Client: My target is the polymerase beta nucleotidyltransferase domain-containing protein from Endozoicomonas montiporae, possibly just one domain of it.

Its sequence is: MSETICEQEKTDAIYLYGSRSKGTERADSDWDIAVLFSDYMEDLLERTARPQLLESKLESLLPDHDISIVDLREVPVPLQWNIIQGIKLYDRGIPVVRRMENAIISAWEKDYER

My starting design is this 86-residue minibinder: QKSKFSKKEKKKIIKEAKKMFIAIIEIYQIFKKIGIVSKEEIEFFFDDAVDLLEELFEEVGIDPDDMEEDRNFLKLFLILRRRRRR

In silico complex, binder last:
């Protein structure tokens, strides 16, 4: 799965979250995947659609999987916090990944702690 | 009062509507790559699709709560609605 995503999109990190990351999944549970894309699409329409386009491609290539893709940058902070505590399926190993995760932690602590 | 469509039928309609938007975006990306269409022309294409889907969803009884499982599509749909509103 992570190899397939990296072939389709420029990707800095991939996370598994939700029931499959916690071991509470059913056989028919979705694969909840978050992607940190390497680039930022300035066009709001294209940026919003990007996870759906990737999701459609993956379902074509992996028809046995029910896959849900989100863009890590574009989801609310509570979900971002939950995602980065999941399982990291892929890490490109560049500073951007750590900076993004630290920014999420800081935003969570500022708005939801205390 | 209640829609004549089951939850399963509503989910299928939402899934097919999502496929339609994906196809339109893919066509947009092709045309943009070869320089055929402007940003305004692309927005015009989406206006008609959003109008059609809003009418269909209202007739079928689909609301934002029915779309909650697909946050990406709900977000895209709401963005396109917002662009059209006066």
């Amino acid at each position: 799965m992570s190899e397939t995503i990296c072939e389709q999109e420029k990707t800095d990190a991939i996370y598994l979250y939700g029931s499959r990351s916690k071991g509470t999944e059913r056989a028919d549970s979705d694969w909840d995947i978050a992607v940190l894309f390497s680039d930022y699409m300035e066009d709001l329409l294209e940026r919003t659609a990007r996870p759906q386009l990737l999701e459609s491609k993956l379902e074509s290539l992996l028809p046995d999987h029910d896959i849900s893709i989100v863009d890590l940058r574009e989801v609310p902070v509570p979900l971002q916090w939950n995602i980065i505590q999941g399982i990291k399926l892929y890490d490109r190993g560049i500073p951007v990944v750590r900076r993004m995760e630290n920014a999420i932690i800081s935003a969570w602590e500022k708005d939801y702690e205390r | 009062q209640k829609s004549k469509f089951s939850k399963k039928e509503k989910k299928k309609i939402i899934k097919e509507a999502k496929k339609m938007f994906i196809a339109i975006i893919e066509i947009y990306q092709i045309f943009k790559k070869i320089g055929i269409v402007s940003k305004e022309e692309i927005e015009f294409f989406f206006d008609d699709a959003v109008d059609l889907l809003e009418e269909l969803f209202e007739e079928v009884g689909i609301d934002p709560d029915d779309m909650e499982e697909d946050r990406n599509f709900l977000k895209l749909f709401l963005i396109l609605r917002r662009r059209r509103r006066r």

How does it sit on the target?

Consultant: The predictions give it no settled position, so there are no dependable contacts to describe. Every structure and outcome we discuss is computed rather than measured.

Client: Call the best design at each point the template. Does predicted binding rise after Glu26→Gln, Tyr28→Phe and Leu76→Tyr in the binder?

Consultant: No, it is predicted to fall. The binder's first helix loses a negative charge and a hydroxyl, and its third gains a bulky aromatic ring. Neither design docks reliably, so contacts cannot explain the decline. The starting design remains the template.

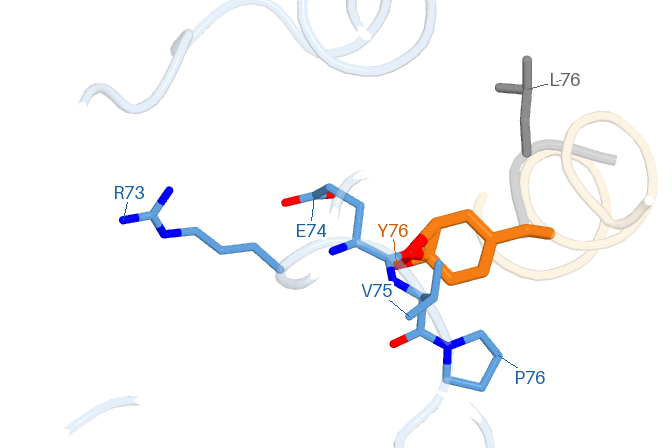
Leu76→Tyr, with the old binder laid onto the new pose, showing the old side chain in gray, the new in orange, and target Arg73, Glu74, Val75 and Pro76 in blue. Here and below, any dashes link polar atoms that lie close in one sampled model; the text goes by what most predictions agree on, which may be fewer bonds.

Client: If I try Val60→Ala, what do you anticipate for binding?

Consultant: Essentially no predicted change. This trims a hydrophobic side chain in the second helix, and the binder's placement stays uncertain. The mutation is not kept.

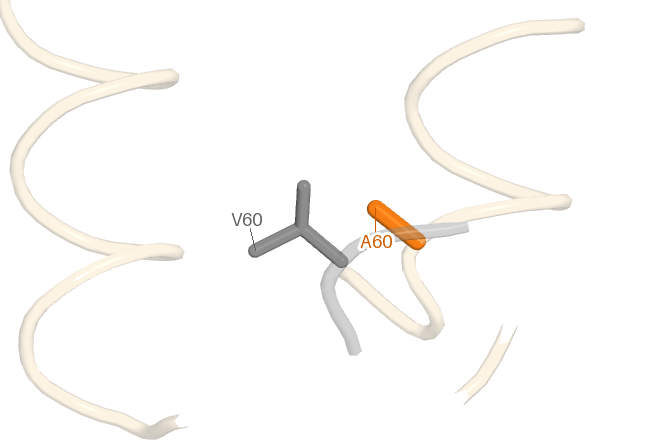
Val60→Ala, with no target residue close enough to draw.

Client: Predict the effect of Asp63→Thr, Glu69→Phe and Asn72→Glu on complex formation.

Consultant: They are predicted to leave it about the same. Two acidic loop residues go and a new one appears in the third helix, still without a definite binding mode. The template stands.

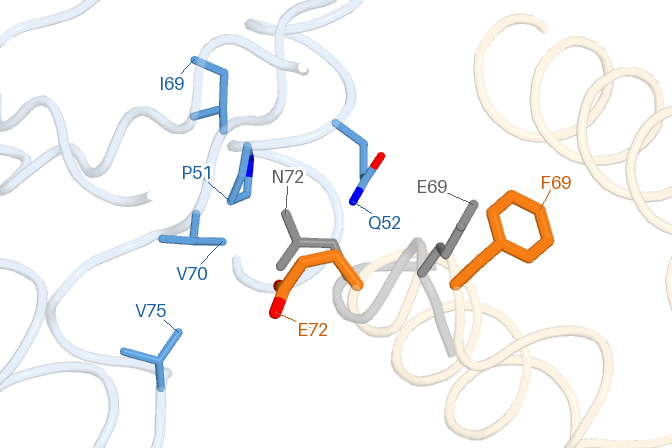
Asn72→Glu and Glu69→Phe, with target Pro51, Gln52, Ile69, Val70 and Val75.

Client: Is the mutant with Met20→Phe, Asp48→Asn and Asn72→Glu worse at binding than the template?

Consultant: No, it is predicted to be roughly equivalent. The first helix gains a ring, and a negative charge moves from the second helix to the third. The binder still finds no clear site, and these mutations are dropped.

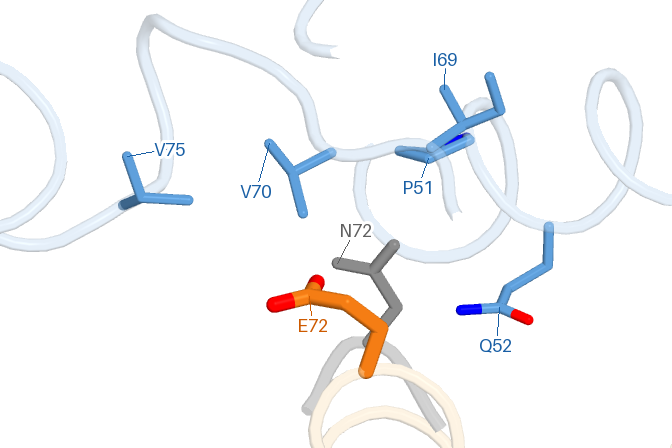
Asn72→Glu, with target Pro51, Gln52, Ile69, Val70 and Val75.

Client: Hypothetically, would Leu76→Thr make binding worse or better?

Consultant: Better, by prediction. The binder now takes a defined position, with Thr76 on its third helix grazing Leu45, Thr48, Ala49 and Gln52 along one face of a target helix. A smaller side chain may ease the approach in this background, though such light contacts hardly explain the gain. This mutant becomes the template.

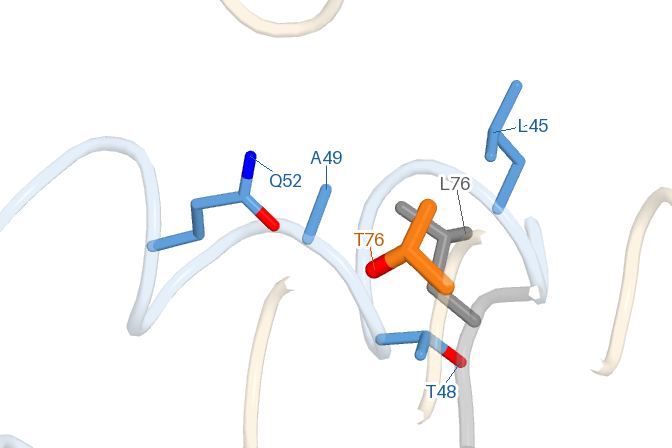
Leu76→Thr, with target Leu45, Thr48, Ala49 and Gln52.

Client: Does binding rise after Lys32→Arg and Lys75→Arg?

Consultant: No, predicted binding falls sharply. In the template, binder Lys32 on the first helix forms salt bridges with target Asp43 and Glu46. Binder Lys75 on the third rests against target Thr48 and hydrogen-bonds to the backbone of target Glu74. The mutant no longer docks reliably. Arginine preserves the charge, so its larger, flatter tip may fit poorly, though I cannot say at which position. Both lysines stay.

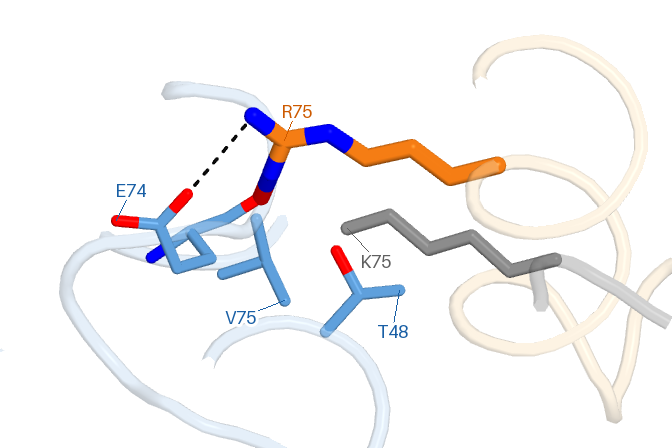
Lys75→Arg, with target Thr48, Glu74 and Val75.

Client: What would you anticipate from Gln29→Phe, Phe46→Leu and Thr76→Leu together?

Consultant: A predicted improvement. On the binder's first helix, Gln29 touches and hydrogen-bonds to target Glu46, whereas Phe29 spreads across target Leu45, Glu46, Ala49 and Leu53. A ring plausibly suits that largely nonpolar patch. The restored binder Leu76 sits against target Thr48 and Ala49, which threonine only grazes. On the second helix, binder Leu46 merely brushes target Leu45, where phenylalanine packs.

Binder Lys18 and Ile25 lose their packing on target Gln52 and Ala49 respectively, and binder Tyr28 loses a hydrogen bond to target Asp43. No single mutation can take the credit, and all three enter the template.

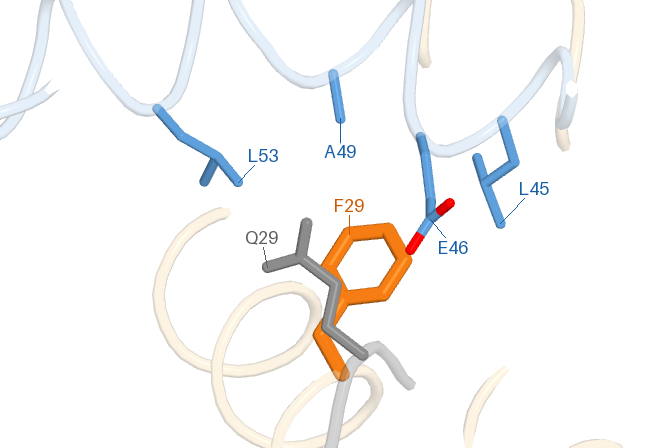
Gln29→Phe, with target Leu45, Glu46, Ala49 and Leu53.

Client: Predict how Ile25→Val affects complex formation.

Consultant: Complex formation is predicted to be favoured. Ile25, on the binder's first helix, leans on target Leu53, while valine only skims target Ala49. Less contact does not itself explain a gain, but removing a methyl group may let neighbouring side chains settle better. Valine is carried forward.

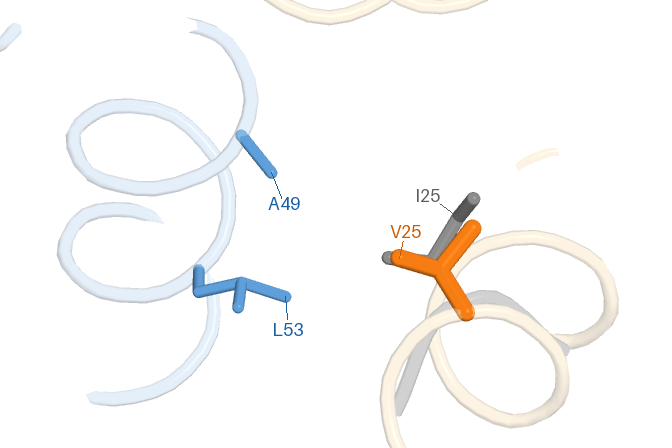
Ile25→Val, with target Ala49 and Leu53.

Client: Is the mutant with Lys18→Phe, Phe29→Met and Asn72→Glu worse at binding than the template?

Consultant: Yes, it is predicted to be far worse, and its position becomes uncertain. In the template, Lys18 on the binder's first helix lightly touches target Gln52, Glu55 and Glu59, polar company for an incoming phenylalanine. Binder Phe29 covers its patch with a rigid ring that flexible methionine may not replace. Binder Asn72 lies against target Pro51 and Gln52 and hydrogen-bonds to target Glu55 and the Ile69 backbone. The three effects cannot be separated here, and the template is unchanged.

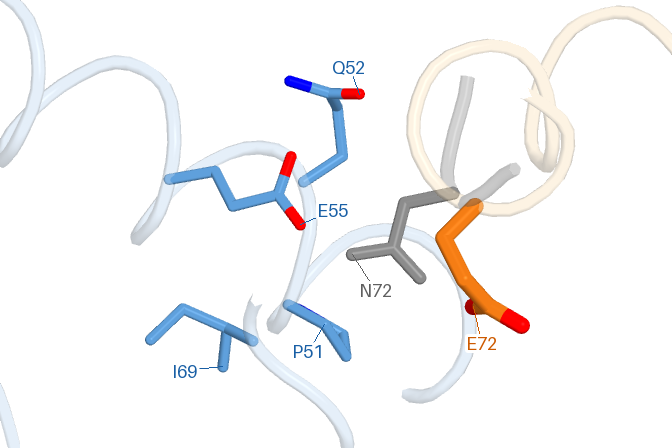
Asn72→Glu, with the mutant laid onto the earlier design's pose beside target Pro51, Gln52, Glu55 and Ile69.

Client: Would Ile22→Val and Ile79→Val make binding worse or better?

Consultant: Better, as modelled. On the first helix, binder Val22 keeps isoleucine's contact with target Gln52. On the third, binder Val79 keeps target Thr48 and adds Leu44. Binder Lys18 and Leu76 now press on target Gln52, and binder Arg83 on target Leu45, although binder Lys75 eases off target Thr48. Slightly smaller side chains may let the helices nest more closely. Both valines join the template.

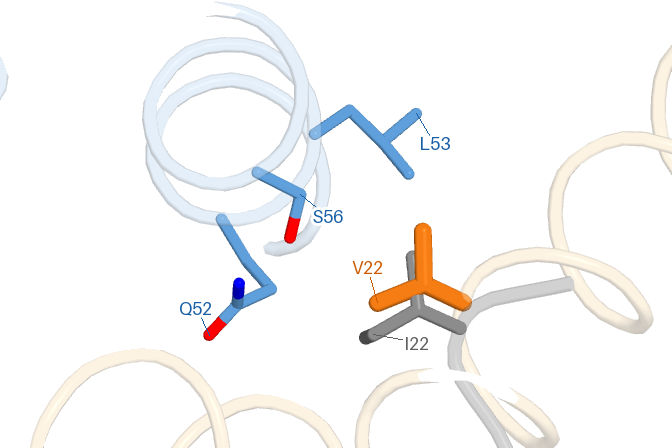
Ile22→Val, with target Gln52, Leu53 and Ser56.

Client: Determine whether binding rises after Arg83→Met.

Consultant: It is predicted to fall steeply. Either side chain, on the binder's third helix, lies against target Leu45, but in the mutant binder Leu76 loses its packing on target Gln52. Arginine's positive charge may matter near the target's acidic Asp43 and Glu46, though it shows no salt bridge to them. Arginine stays.

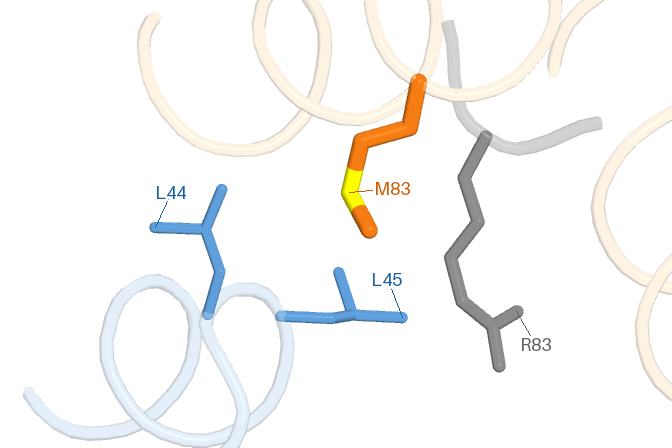
Arg83→Met, with target Leu44 and Leu45.

Client: If I try Leu80→Val, what should I expect?

Consultant: A decline in predicted binding. Leu80, on the binder's third helix, rests on target Leu45. Valine scarcely reaches it, although binder Val79 picks up that contact. Valine branches close to the backbone and suits helices less well than leucine, which may contribute. The template stands.

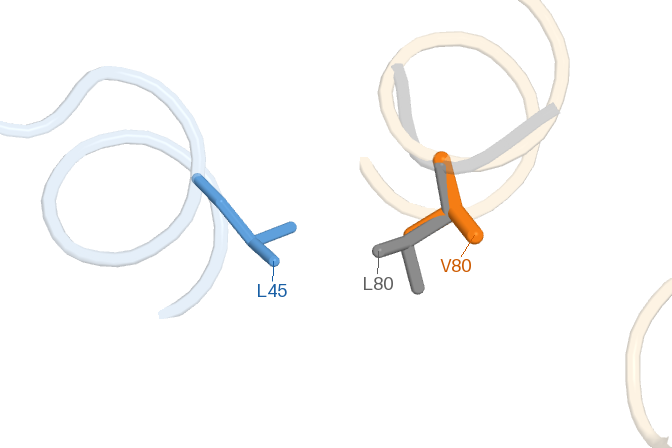
Leu80→Val, with target Leu45.

Client: What is the prediction for complex formation with Leu80→Ala?

Consultant: It is predicted to be favoured. Alanine also gives up most of leucine's contact with target Leu45, and binder Val79 again takes it up, while binder Phe29 loses target Leu53. These contacts do not explain why alanine and valine fare differently. My inference is that small, helix-friendly alanine makes room without the cost of valine's branching. This mutant becomes the template.

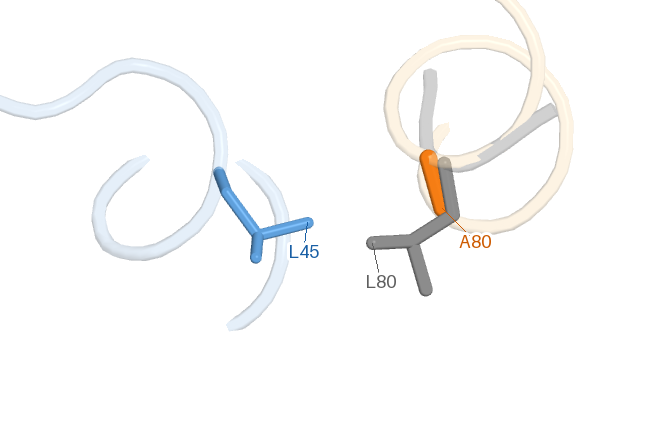
Leu80→Ala, with target Leu45.

Client: Is the Glu69→Phe mutant worse at binding than the template?

Consultant: Yes, much worse in the predictions. This binder loop position makes no lasting target contact with either side chain, so the effect appears indirect. Binder Phe29 loses target Ala49, and binder Asn72 loses target Pro51 while gaining a backbone hydrogen bond with target Gln52. Binder Lys18 trades target Gln52 for a salt bridge to Glu55, and binder Lys75 regains target Thr48. This mixed reshuffle does not clearly account for so large a drop. Glutamate stays.

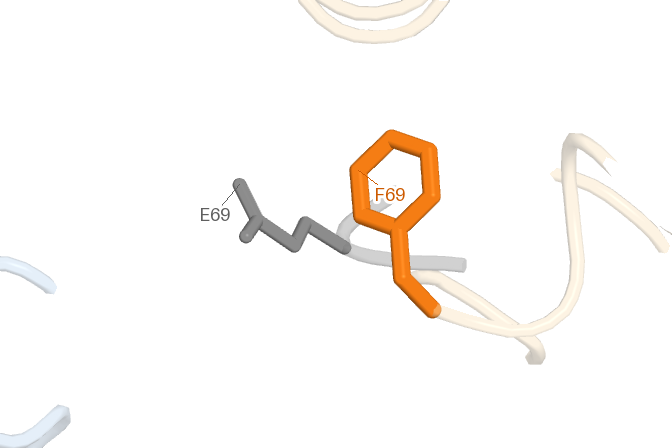
Glu69→Phe, with no target residue close enough to draw.

Client: Hypothetically, would Arg83→Phe make binding worse or better?

Consultant: Far worse, by prediction. The ring keeps arginine's contact with target Leu45 and adds Leu44. Binder Lys32 also gains a salt bridge to target Asp43, and binder Lys75 settles on target Thr48, so lost contact is not the explanation. As with methionine, the result suggests that arginine's charged tip supplies something a hydrophobic side chain cannot. The template keeps arginine.

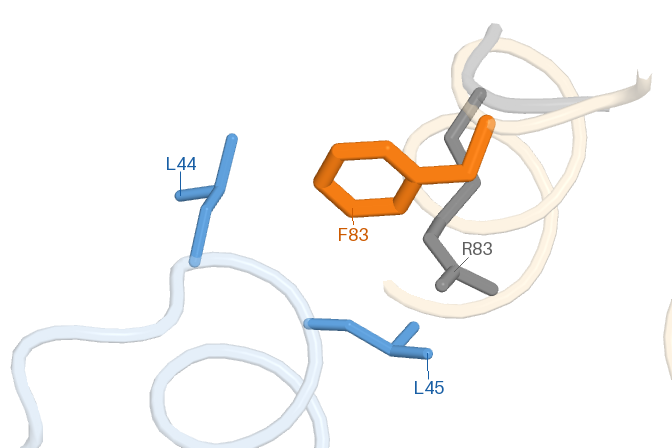
Arg83→Phe, with target Leu44 and Leu45.

Client: Does binding rise after Asn72→Glu alone?

Consultant: No, predicted binding stays about flat. Asparagine's hydrogen bonds to target Glu55 and Ile69, and its packing on target Pro51 and Gln52, give way to glutamate lying against target Val70. Binder Lys18 and Phe73 lose their contacts with target Gln52, and binder Phe29 loses target Ala49.

Gains elsewhere may compensate: binder Lys18 forms a salt bridge with target Glu55, and binder Val22 and Lys75 meet target Leu53 and Thr48 respectively. The template keeps asparagine.

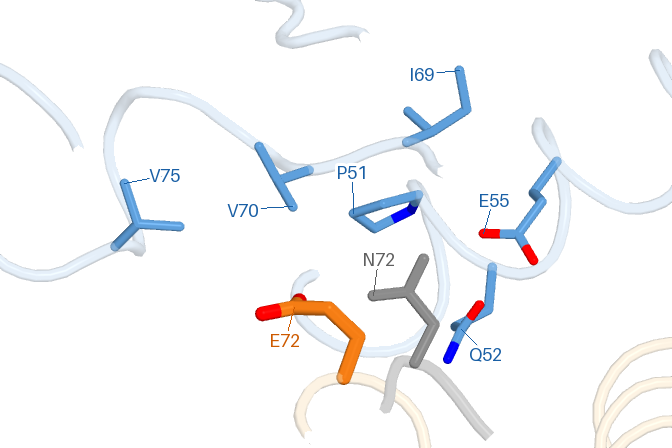
Asn72→Glu, with target Pro51, Gln52, Glu55, Ile69, Val70 and Val75.

Client: What would you anticipate from Tyr28→Met, Phe73→Val and Lys75→Ala?

Consultant: A large predicted decline, with no dependable placement left. In the template, binder Tyr28 lies on target Leu45, binder Phe73 makes a backbone hydrogen bond with target Gln52, and binder Lys75 brushes target Thr48 and Glu74. Removing two rings and a charge may undermine the first and third helices or their fit to the target, but no one mutation can be blamed. None is kept.

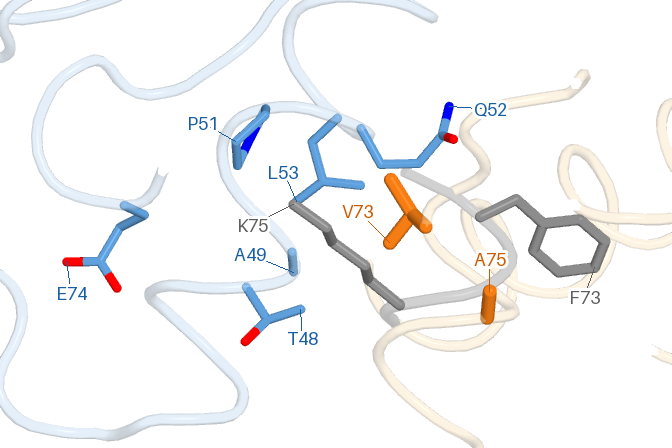
Phe73→Val and Lys75→Ala, with the mutant laid onto the earlier design's pose beside target Thr48, Ala49, Pro51, Gln52, Leu53 and Glu74.

Client: Which design is best overall?

Consultant: The current template, which differs from the start by Ile22→Val, Ile25→Val, Gln29→Phe, Phe46→Leu, Ile79→Val and Leu80→Ala. It is predicted to bind far better than the starting design, with a confidently modelled interface.

Its sequence is: QKSKFSKKEKKKIIKEAKKMFVAIVEIYFIFKKIGIVSKEEIEFFLDDAVDLLEELFEEVGIDPDDMEEDRNFLKLFLVARRRRRR

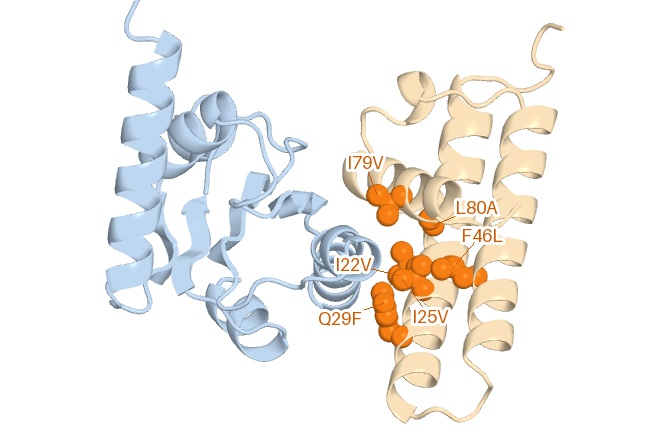
The whole final complex, with the target in pale blue, the binder in pale orange and side chains that differ from the start as orange spheres.

Client: So what does this target want from a binder?

Consultant: The predictions favour mostly nonpolar cover over the target's helical stretch from Leu44 to Leu53. From the binder's first helix, aromatic Tyr28 and Phe29 cover target Leu45, with Phe29 extending to target Glu46 and Ala49. From its third, aliphatic Leu76 and Val79 span target Leu44, Leu45, Thr48, Ala49 and Gln52. Binder Lys18, Val22, Asn72 and Phe73 also gather around target Gln52, and binder Glu26 rests on target Leu53. Binder Asn72 adds hydrogen bonds, though glutamate there does about as well.

Around those contacts, the predictions favour compact binder side chains: valine at 25, alanine at 80, and valines at 22 and 79, judged as a pair. They also favour keeping the binder's charged Arg83 and Glu69. They disfavour methionine or phenylalanine at 83, phenylalanine at 69, valine at 80, and arginines at 32 and 75 together, as well as the combined mutations that strip the rings from 29 or from 28 and 73.